Interviewer: Let's start with the two chains. The target is an AraC family transcriptional regulator from Pseudomonas fragi, possibly a single domain of it.
Target sequence: MLPNLVVATCWGIPMITTSTETNSSCADRTFWVRSMEDRCSVFTHRTTDIDHQAASLTGWEQVYDQLSPGKYEGCLTEYCIDDLQLVREQANQSMHQMGNAWKGSRTFIIPMQQKGTARFGTQIIDAACPVTLAPERELDFRTPTNMDVMAVVVCSETISNYSKLTE
The binder is an 87-residue minibinder.
Starting design: MSDDDDDDEELKERLEELIAAARLIIKSFFKYIENNNKIKVEFLEAVLEIYNRISKFAEDNDEFKDDLEELKEEVDKAKELYNKKYR

Predicted starting complex, target first:
Amino acid sequence: MLPNLVVATCWGIPMITTSTETNSSCADRTFWVRSMEDRCSVFTHRTTDIDHQAASLTGWEQVYDQLSPGKYEGCLTEYCIDDLQLVREQANQSMHQMGNAWKGSRTFIIPMQQKGTARFGTQIIDAACPVTLAPERELDFRTPTNMDVMAVVVCSETISNYSKLTE
Amino acid sequence: MSDDDDDDEELKERLEELIAAARLIIKSFFKYIENNNKIKVEFLEAVLEIYNRISKFAEDNDEFKDDLEELKEEVDKAKELYNKKYR
Repeated sequence: MLPNLVVATCWGIPMITTSTETNSSCADRTFWVRSMEDRCSVFTHRTTDIDHQAASLTGWEQVYDQLSPGKYEGCLTEYCIDDLQLVREQANQSMHQMGNAWKGSRTFIIPMQQKGTARFGTQIIDAACPVTLAPERELDFRTPTNMDVMAVVVCSETISNYSKLTE
Repeated sequence: MSDDDDDDEELKERLEELIAAARLIIKSFFKYIENNNKIKVEFLEAVLEIYNRISKFAEDNDEFKDDLEELKEEVDKAKELYNKKYR
């Protein structure tokens, strides 16, 4: 099993040496410096297995249920740079995504297109607009068919401190 | 109580945080290019797509106009620097 598959090669120590799932605090920069030489990666997963797609995102624990009929086809591209995770996720079928992001993160979900209704938690979304998954909140996202979203996943403390400094 | 006012404030907060996140991504991108670390152009393309979506979400909000212009300039500079170093 290759450690770069899931592990936090972007966020730290390889699976054997650890730390991966960065805890409530974002990665200690000193502790990650040695592994940060490879802190920039792009990896694309293509699959016809919805469970495989649910398991593809580094540091997340998710379950997907297919909601529309037919053969599943999906593609997920993960971009990791420093302690930031970007995702482009595409799927032909509608699905219910449930799970948790890595600890301490805040996620921005950005629809790249939307032809239909999505539901984020109890919110019904008819137009493309960004939504936010707060730290420690469970993802509960029902997608339309032909889903195409980007996600930006960042340490909540980092983005909060950055906003204060720029104001 | 007006629901429109609450929705506008919530959207503005999301946009502020999203713009900050985009700047953090670009900052890391610059750091990698300047240090001659390997980086794939796909990161720049991802940042450009995020920028385009943020611009659409904020198109009717003058409050973010300067921030978006700065973000675009940063993206354009990253693209120029990438092309210079890696062609």
Where does it sit?

Designer: On a face of target strands lined with Leu84, Leu86, Phe108, Ile110 and Val152, bordered by a loop at Pro130 and a helix carrying Ile159 and Tyr162. Binder helices 1 and 2 do most of the touching. Between them, Glu49 forms a salt bridge with the target's Arg88, and Arg53 hydrogen-bonds to the backbone of Pro111. All of this is computed, structures and rankings alike; no assay stands behind any of it. Each round edits the template, meaning the best design so far.

Interviewer: Round 1 is Y32L, late in helix 1, with F43L, early in helix 2. What happens?

Designer: Predicted binding is greatly reduced, so the template stays. Tyr32 touched Cys40 and Ile81 and hydrogen-bonded to Asp82, while Phe43 lay against Cys40, Tyr79 and Ile81. With both leucines, the model has no reliable placement. One likely factor is that leucine cannot replace the tyrosine's hydrogen bond, but the pair cannot be separated.

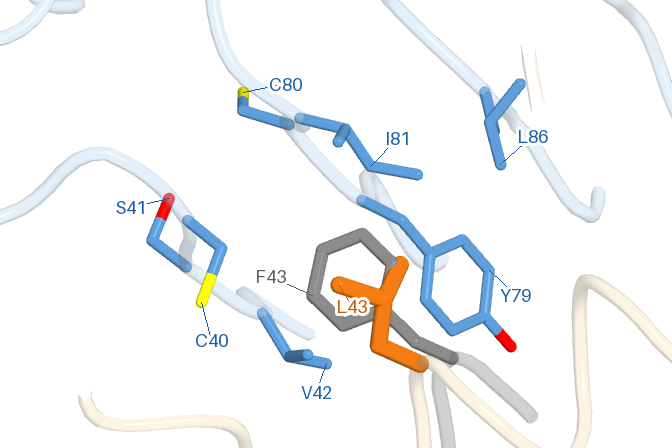
F43L, with the old side chain gray, the new one orange and target residues including Cys40, Tyr79 and Ile81 blue. Each close-up shows one of several predicted models, with close polar atoms joined by dashes; the text goes by what most predictions agree on, which may be fewer bonds.

Interviewer: Round 2 pairs I39L, in the loop between the helices, with E49N on helix 2.

Designer: It scores below the template, which is kept. Leu39 trades Cys40 for a faint touch on Ile81. Asn49 reaches Met112 but loses the salt bridge to Arg88. Asparagine is uncharged, which probably hurts beside an arginine. The binder also shifts, so the loop edit may share the blame.

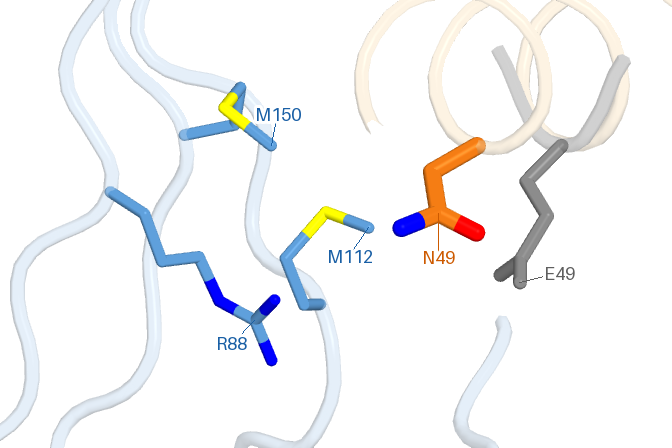
E49N beside the target's Arg88, Met112 and Met150.

Interviewer: In round 3, A21L enlarges a helix 1 residue next to Phe108, and F57K puts a charge near the end of helix 2.

Designer: That comes out far behind in the prediction, and neither edit is carried forward. Leu21 actually gains neighbours, adding Val152 and Ile159 to Phe108. Lys57 keeps only a weak touch on Ala128 and Cys129, where Phe57 also met Ile110 and Pro130. A charged lysine is probably a poor stand-in for an aromatic ring there.

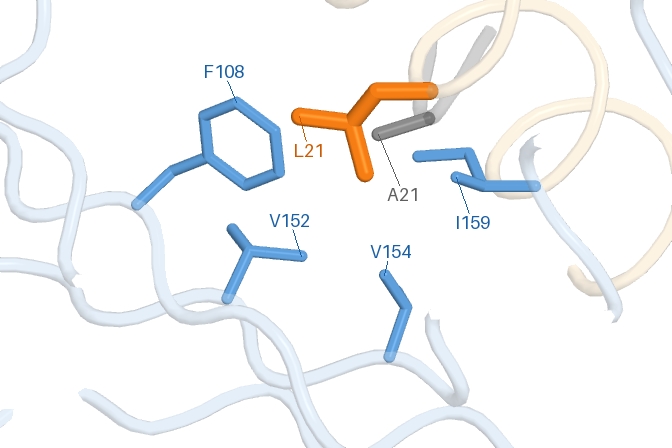
A21L near the target's Phe108, Val152, Val154 and Ile159.

Interviewer: Round 4 has two helix 2 edits, E49S and F57M.

Designer: Predicted binding drops sharply; the template holds. Ser49 sits against Met112 and gives up the charge pairing with Arg88, though the neighbouring Glu45 picks it up as the pose moves. Met57 retains only Pro130 of the old phenylalanine's four partners. The thinner contact at 57 may contribute, but the two edits came together.

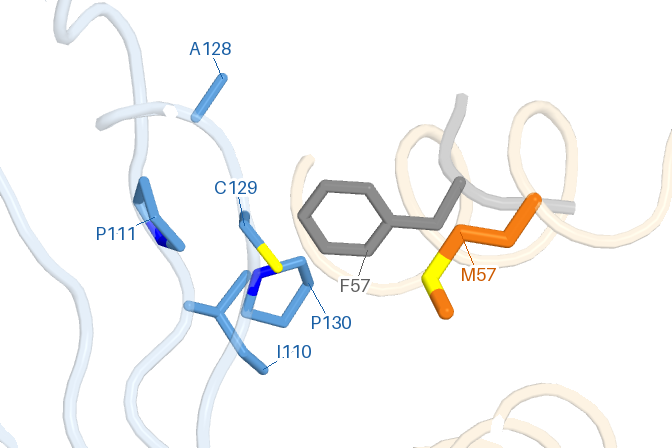
F57M near the target's Ile110, Pro111, Ala128, Cys129 and Pro130.

Interviewer: Round 5: R23F on helix 1, facing Tyr162, and E42R at the start of helix 2.

Designer: Far below the template, so both are dropped. Phe23 still rests on Tyr162, much as Arg23 did. Arg42 loses Val42 and only grazes Trp11 and Tyr79. The weakened contact at 42 is the more visible change, yet it hardly accounts for so large a fall.

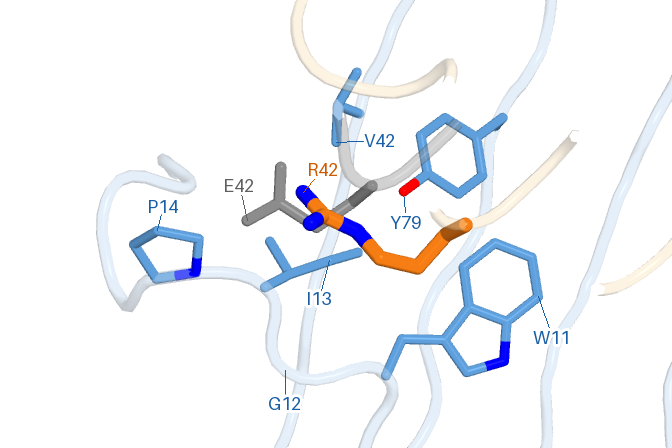
E42R with target residues including Trp11, Val42 and Tyr79.

Interviewer: Round 6 is A20M, on helix 1 against Ile159 and Tyr162, plus I39Q in the loop beside Cys40.

Designer: Another large reduction in predicted binding, and the template is unchanged. The model finds no dependable position for either new side chain. My inference is that methionine is too bulky where alanine sat close to the target's helix, though I39Q may matter as well.

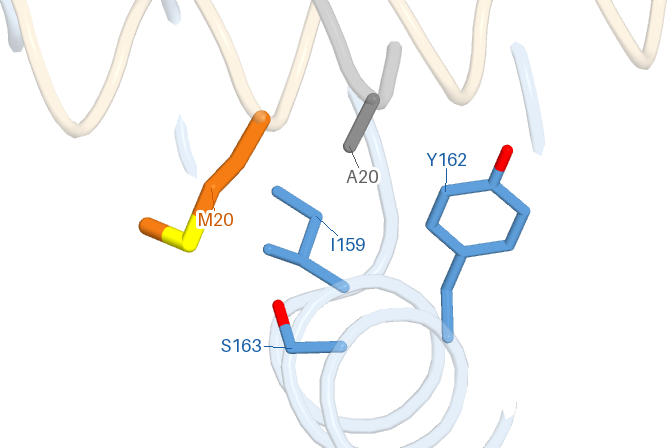
A20M facing the target's Ile159, Tyr162 and Ser163.

Interviewer: Round 7 brings K40P in the loop and R53K on helix 2, where Arg53 holds the backbone of Pro111.

Designer: It ranks far behind, and the template stays. Pro40 moves from Val42 to Tyr79. Lys53 still touches Ile110, but its hydrogen bond now goes to the backbone of Ala128. Meanwhile Leu18 loses Phe108 and Ile110. That lost greasy contact probably costs something; which edit causes the shift is unclear.

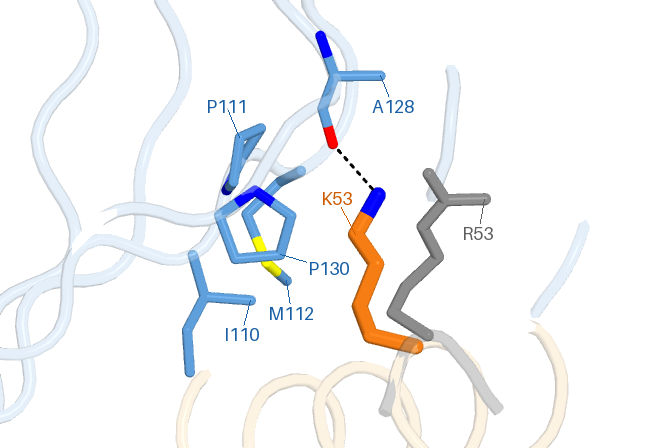
R53K near the target's Ile110, Pro111, Met112, Ala128 and Pro130.

Interviewer: Round 8 changes neighbours on helix 1: E17I and L18W, both near Phe108.

Designer: Predicted binding is reduced, and neither edit is kept. Locally the contacts grow: Ile17 touches Arg106 and Phe108, and Trp18 spans Phe108, Ile110, Pro130 and Val131. Elsewhere, Leu11 leaves Pro130, Arg14 loses its hydrogen bond to that residue's backbone, and Ile25 leaves Leu86. Perhaps the large tryptophan pushes the helix off its earlier seat.

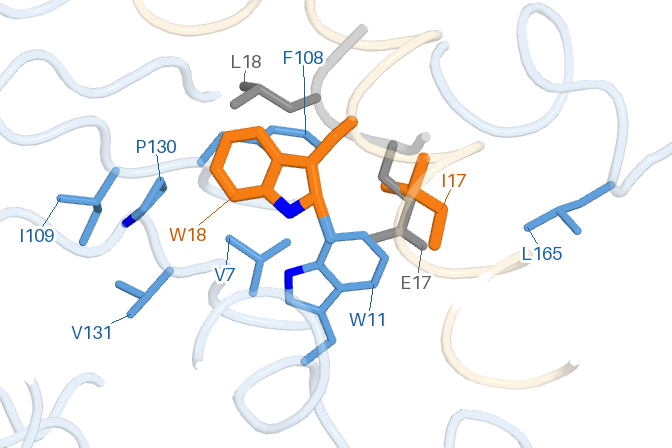
E17I and L18W beside target residues including Phe108, Pro130 and Val131.

Interviewer: Round 9 combines R14L, near Pro130, with K27D, further along helix 1, where the lysine has no lasting partner.

Designer: This one comes out ahead in the prediction, so both edits enter the template. Leu14 swaps Arg14's hydrogen bond for contact with Pro130 and Thr132, and Asp27 now meets Tyr162. A nonpolar side chain plausibly suits the proline better, but the gain belongs to the pair.

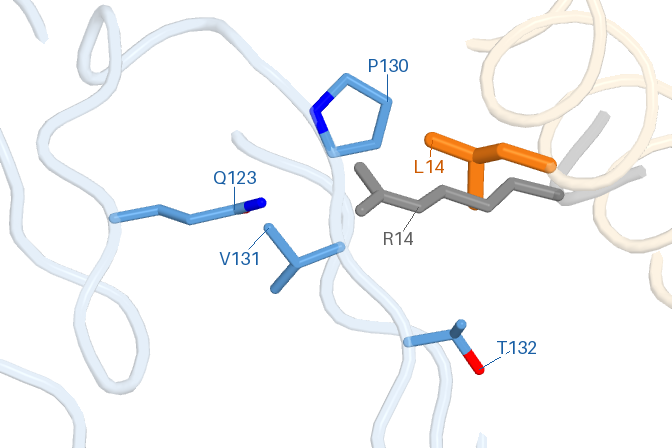
R14L near the target's Gln123, Pro130, Val131 and Thr132.

Interviewer: On that new template, round 10 makes L24V and I25W, mid-helix 1 over the strands.

Designer: Predicted binding falls heavily, and the template remains. Val24 gives up Val154 and Ile159 while meeting Leu84 and Tyr162. Trp25 reaches Tyr79 and Ile81 but loses Val152. A bulky ring in place of isoleucine may disturb the packing, though the contact list alone doesn't explain the size of the drop.

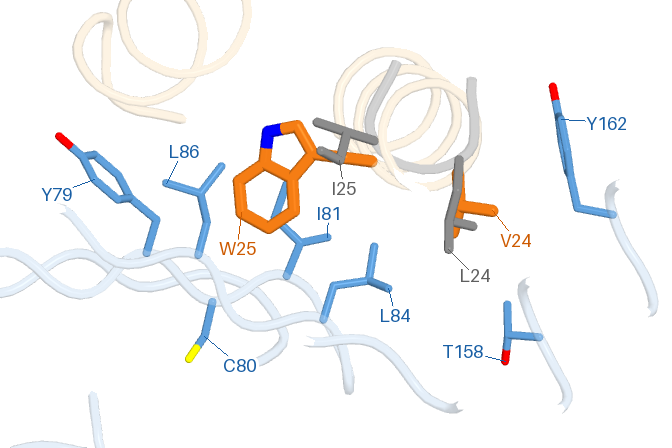
L24V and I25W over target residues including Tyr79, Leu84, Leu86 and Tyr162.

Interviewer: Round 11: E17K, where Glu17 pairs with Arg106, and F43Y on helix 2.

Designer: Well below the template, which is retained. Lys17 still touches Arg106 and Phe108, but now two positive charges face each other, a likely penalty. Tyr43 keeps Tyr79, Ile81 and Leu86 and adds Cys40 and Cys80, so its contacts give no obvious reason for the loss.

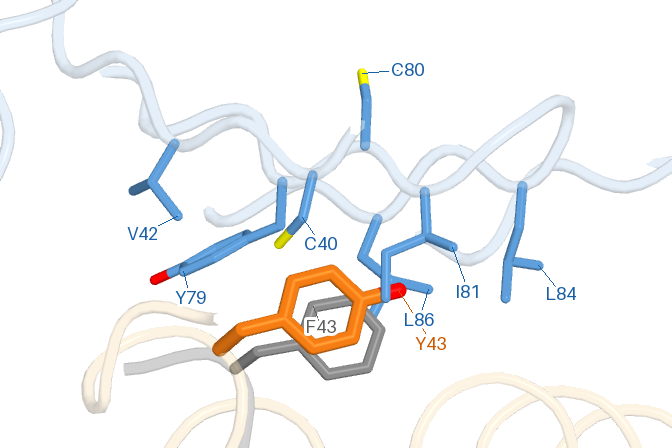
F43Y among target residues including Cys40, Tyr79, Ile81 and Leu86.

Interviewer: Round 12 takes the new Asp27 to methionine, D27M, and trims helix 2 with F57A.

Designer: Predicted binding is greatly reduced, and both are discarded. Asp27 had touched Tyr162 and Phe57 had touched Pro130; afterwards neither position is placed with confidence. Alanine is much smaller than phenylalanine, so lost contact at Pro130 is a reasonable suspect, not a proven one.

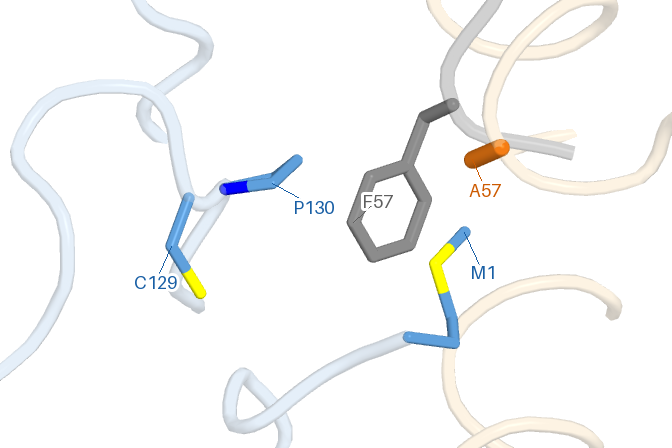
F57A beside the target's Met1, Cys129 and Pro130.

Interviewer: Round 13 tries A20M again, now on the current template, with E49L opposite Arg88.

Designer: It lands far behind, leaving the template as it was. Again no trustworthy pose emerges. Leucine cannot form the salt bridge Glu49 made with Arg88, and methionine may again be too large beside Ile159. Either could be responsible.

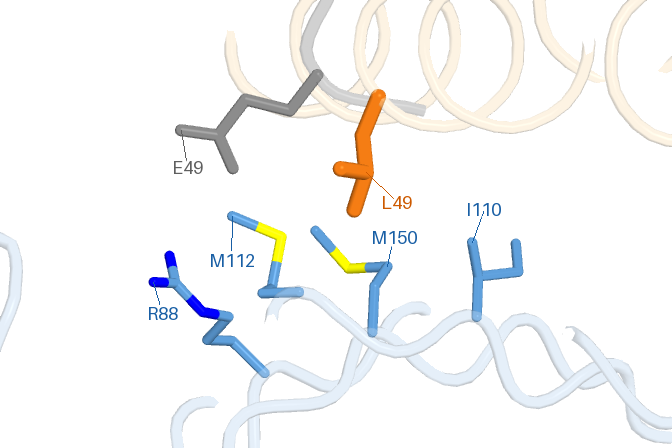
E49L near the target's Arg88, Ile110, Met112 and Met150.

Interviewer: Round 14 is A46E with E49L, which moves the acid one turn back along helix 2.

Designer: The relocation doesn't pay: predicted binding is far lower, and the template stands. Glu46 does form a salt bridge with Arg88 and touches Tyr79 and Met150, while Leu49 merely brushes Arg88 and Met112. The loop residues Ile39 and Lys40 lose Cys40 and Val42. Acid at 46 seems not to substitute for acid at 49, though the contacts don't fully say why.

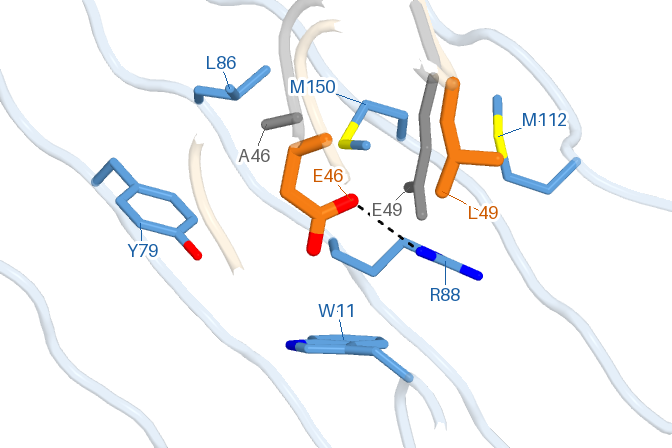
A46E and E49L around target residues including Tyr79, Arg88, Met112 and Met150.

Interviewer: Round 15 has E17L, facing Phe108, and F43L, this time without any change at Tyr32.

Designer: Predicted binding is improved, and both leucines join the template. Leu17 gives up the salt bridge to Arg106 but stays on Phe108. Leu43 swaps Leu86 for Cys40 and keeps Tyr79 and Ile81. Leucine probably suits these nonpolar neighbours, and it is evidently tolerated at 43 in this setting. The pair shares the credit.

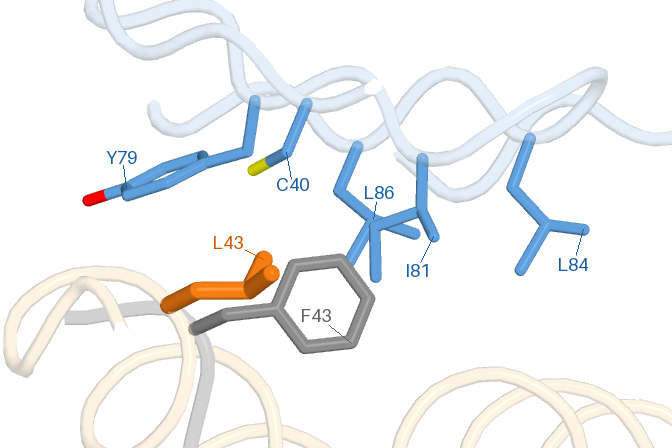
F43L against the target's Cys40, Tyr79, Ile81, Leu84 and Leu86.

Interviewer: Round 16 adds D7R, near the start of helix 1, and A46F, over Tyr79.

Designer: About level with the template, so neither is adopted. Arg7, like Asp7, has no lasting partner on the target. Phe46 spreads over Thr77, Tyr79, Leu86, Val87, Arg88 and Met150, yet that wider contact brings no predicted gain. The contacts don't show what offsets it.

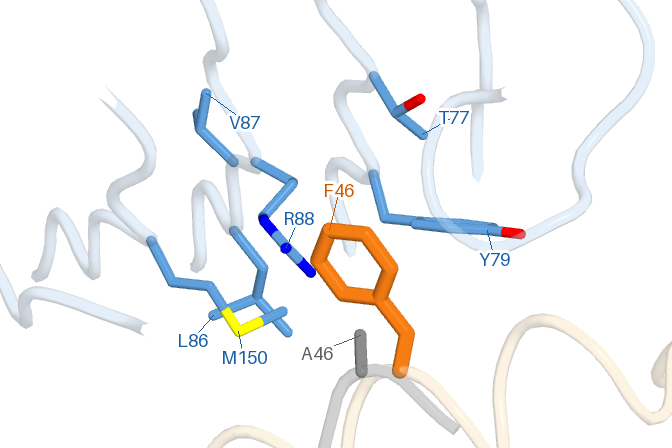
A46F over target residues including Tyr79, Leu86, Arg88 and Met150.

Interviewer: Round 17: S28K on helix 1, by Leu84, and I50V on helix 2.

Designer: Predicted binding is essentially unchanged, and the template is kept. Lys28 gains a salt bridge with Asp83, while Val50 drops Leu86 but holds Met150 and Val152. Valine is a slightly smaller nonpolar side chain, which may be why the swap is tolerated.

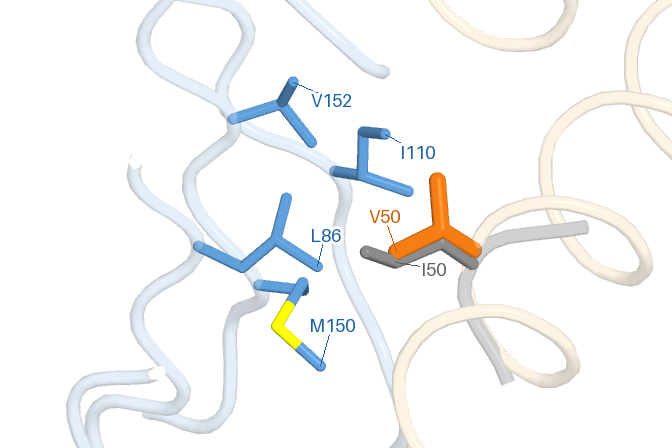
I50V near the target's Leu86, Ile110, Met150 and Val152.

Interviewer: And round 18, F29Y on helix 1 and E45D on helix 2?

Designer: No real difference, so the template carries on. Neither new side chain has a stable partner on the target, and Phe29 only skimmed Ile81 before. Asp45 keeps the same charge as glutamate. Small rearrangements nearby, such as Tyr32 hydrogen-bonding to Asp38, leave the ranking where it was.

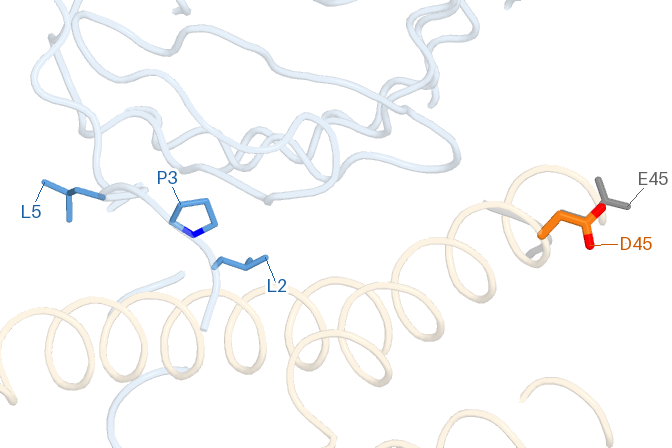
E45D with the target's Leu2, Pro3 and Leu5.

Interviewer: Which design finishes on top?

Designer: The template from round 15, carrying R14L, E17L, K27D and F43L. It scores above the starting design, and its interface is predicted with confidence.
Final design: MSDDDDDDEELKELLELLIAAARLIIDSFFKYIENNNKIKVELLEAVLEIYNRISKFAEDNDEFKDDLEELKEEVDKAKELYNKKYR

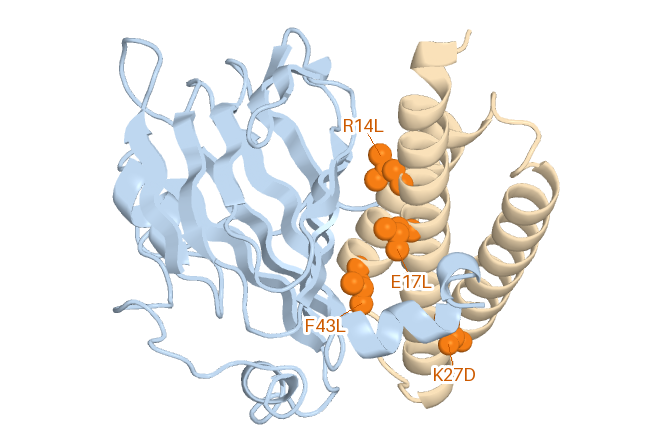
The whole final complex, target pale blue and binder pale orange, with the side chains that differ from the start as orange spheres.

Interviewer: So what does this target want from a binder?

Designer: The predictions favor a nonpolar core with a few well-placed charges. On helix 1, Leu14, Leu17 and Leu18 meet Thr132, Phe108, Ile110 and Pro130, while Leu24 and Ile25 cover Leu84, Leu86 and Val152. Avoid lysine at 17, near Arg106, and be wary of tryptophan at 18 or 25. Keep position 20 small: methionine trails badly both times, though always with a partner edit.

On helix 2, keep glutamate at 49 for Arg88. Asparagine, serine and leucine all fall behind there, again never tested alone. Phenylalanine at 57 looks valuable beside Pro130, since lysine, methionine and alanine all come with large losses. Arg53 is worth keeping for the backbone of Pro111, on thinner evidence. Leucine works at 43 alongside Leu17, but not alongside Leu32, so context matters. Position 50 accepts isoleucine or valine.

Asp27 suits Tyr162 in the final model. And more contact isn't automatically better: Phe46 touches far more than Ala46 for no predicted gain.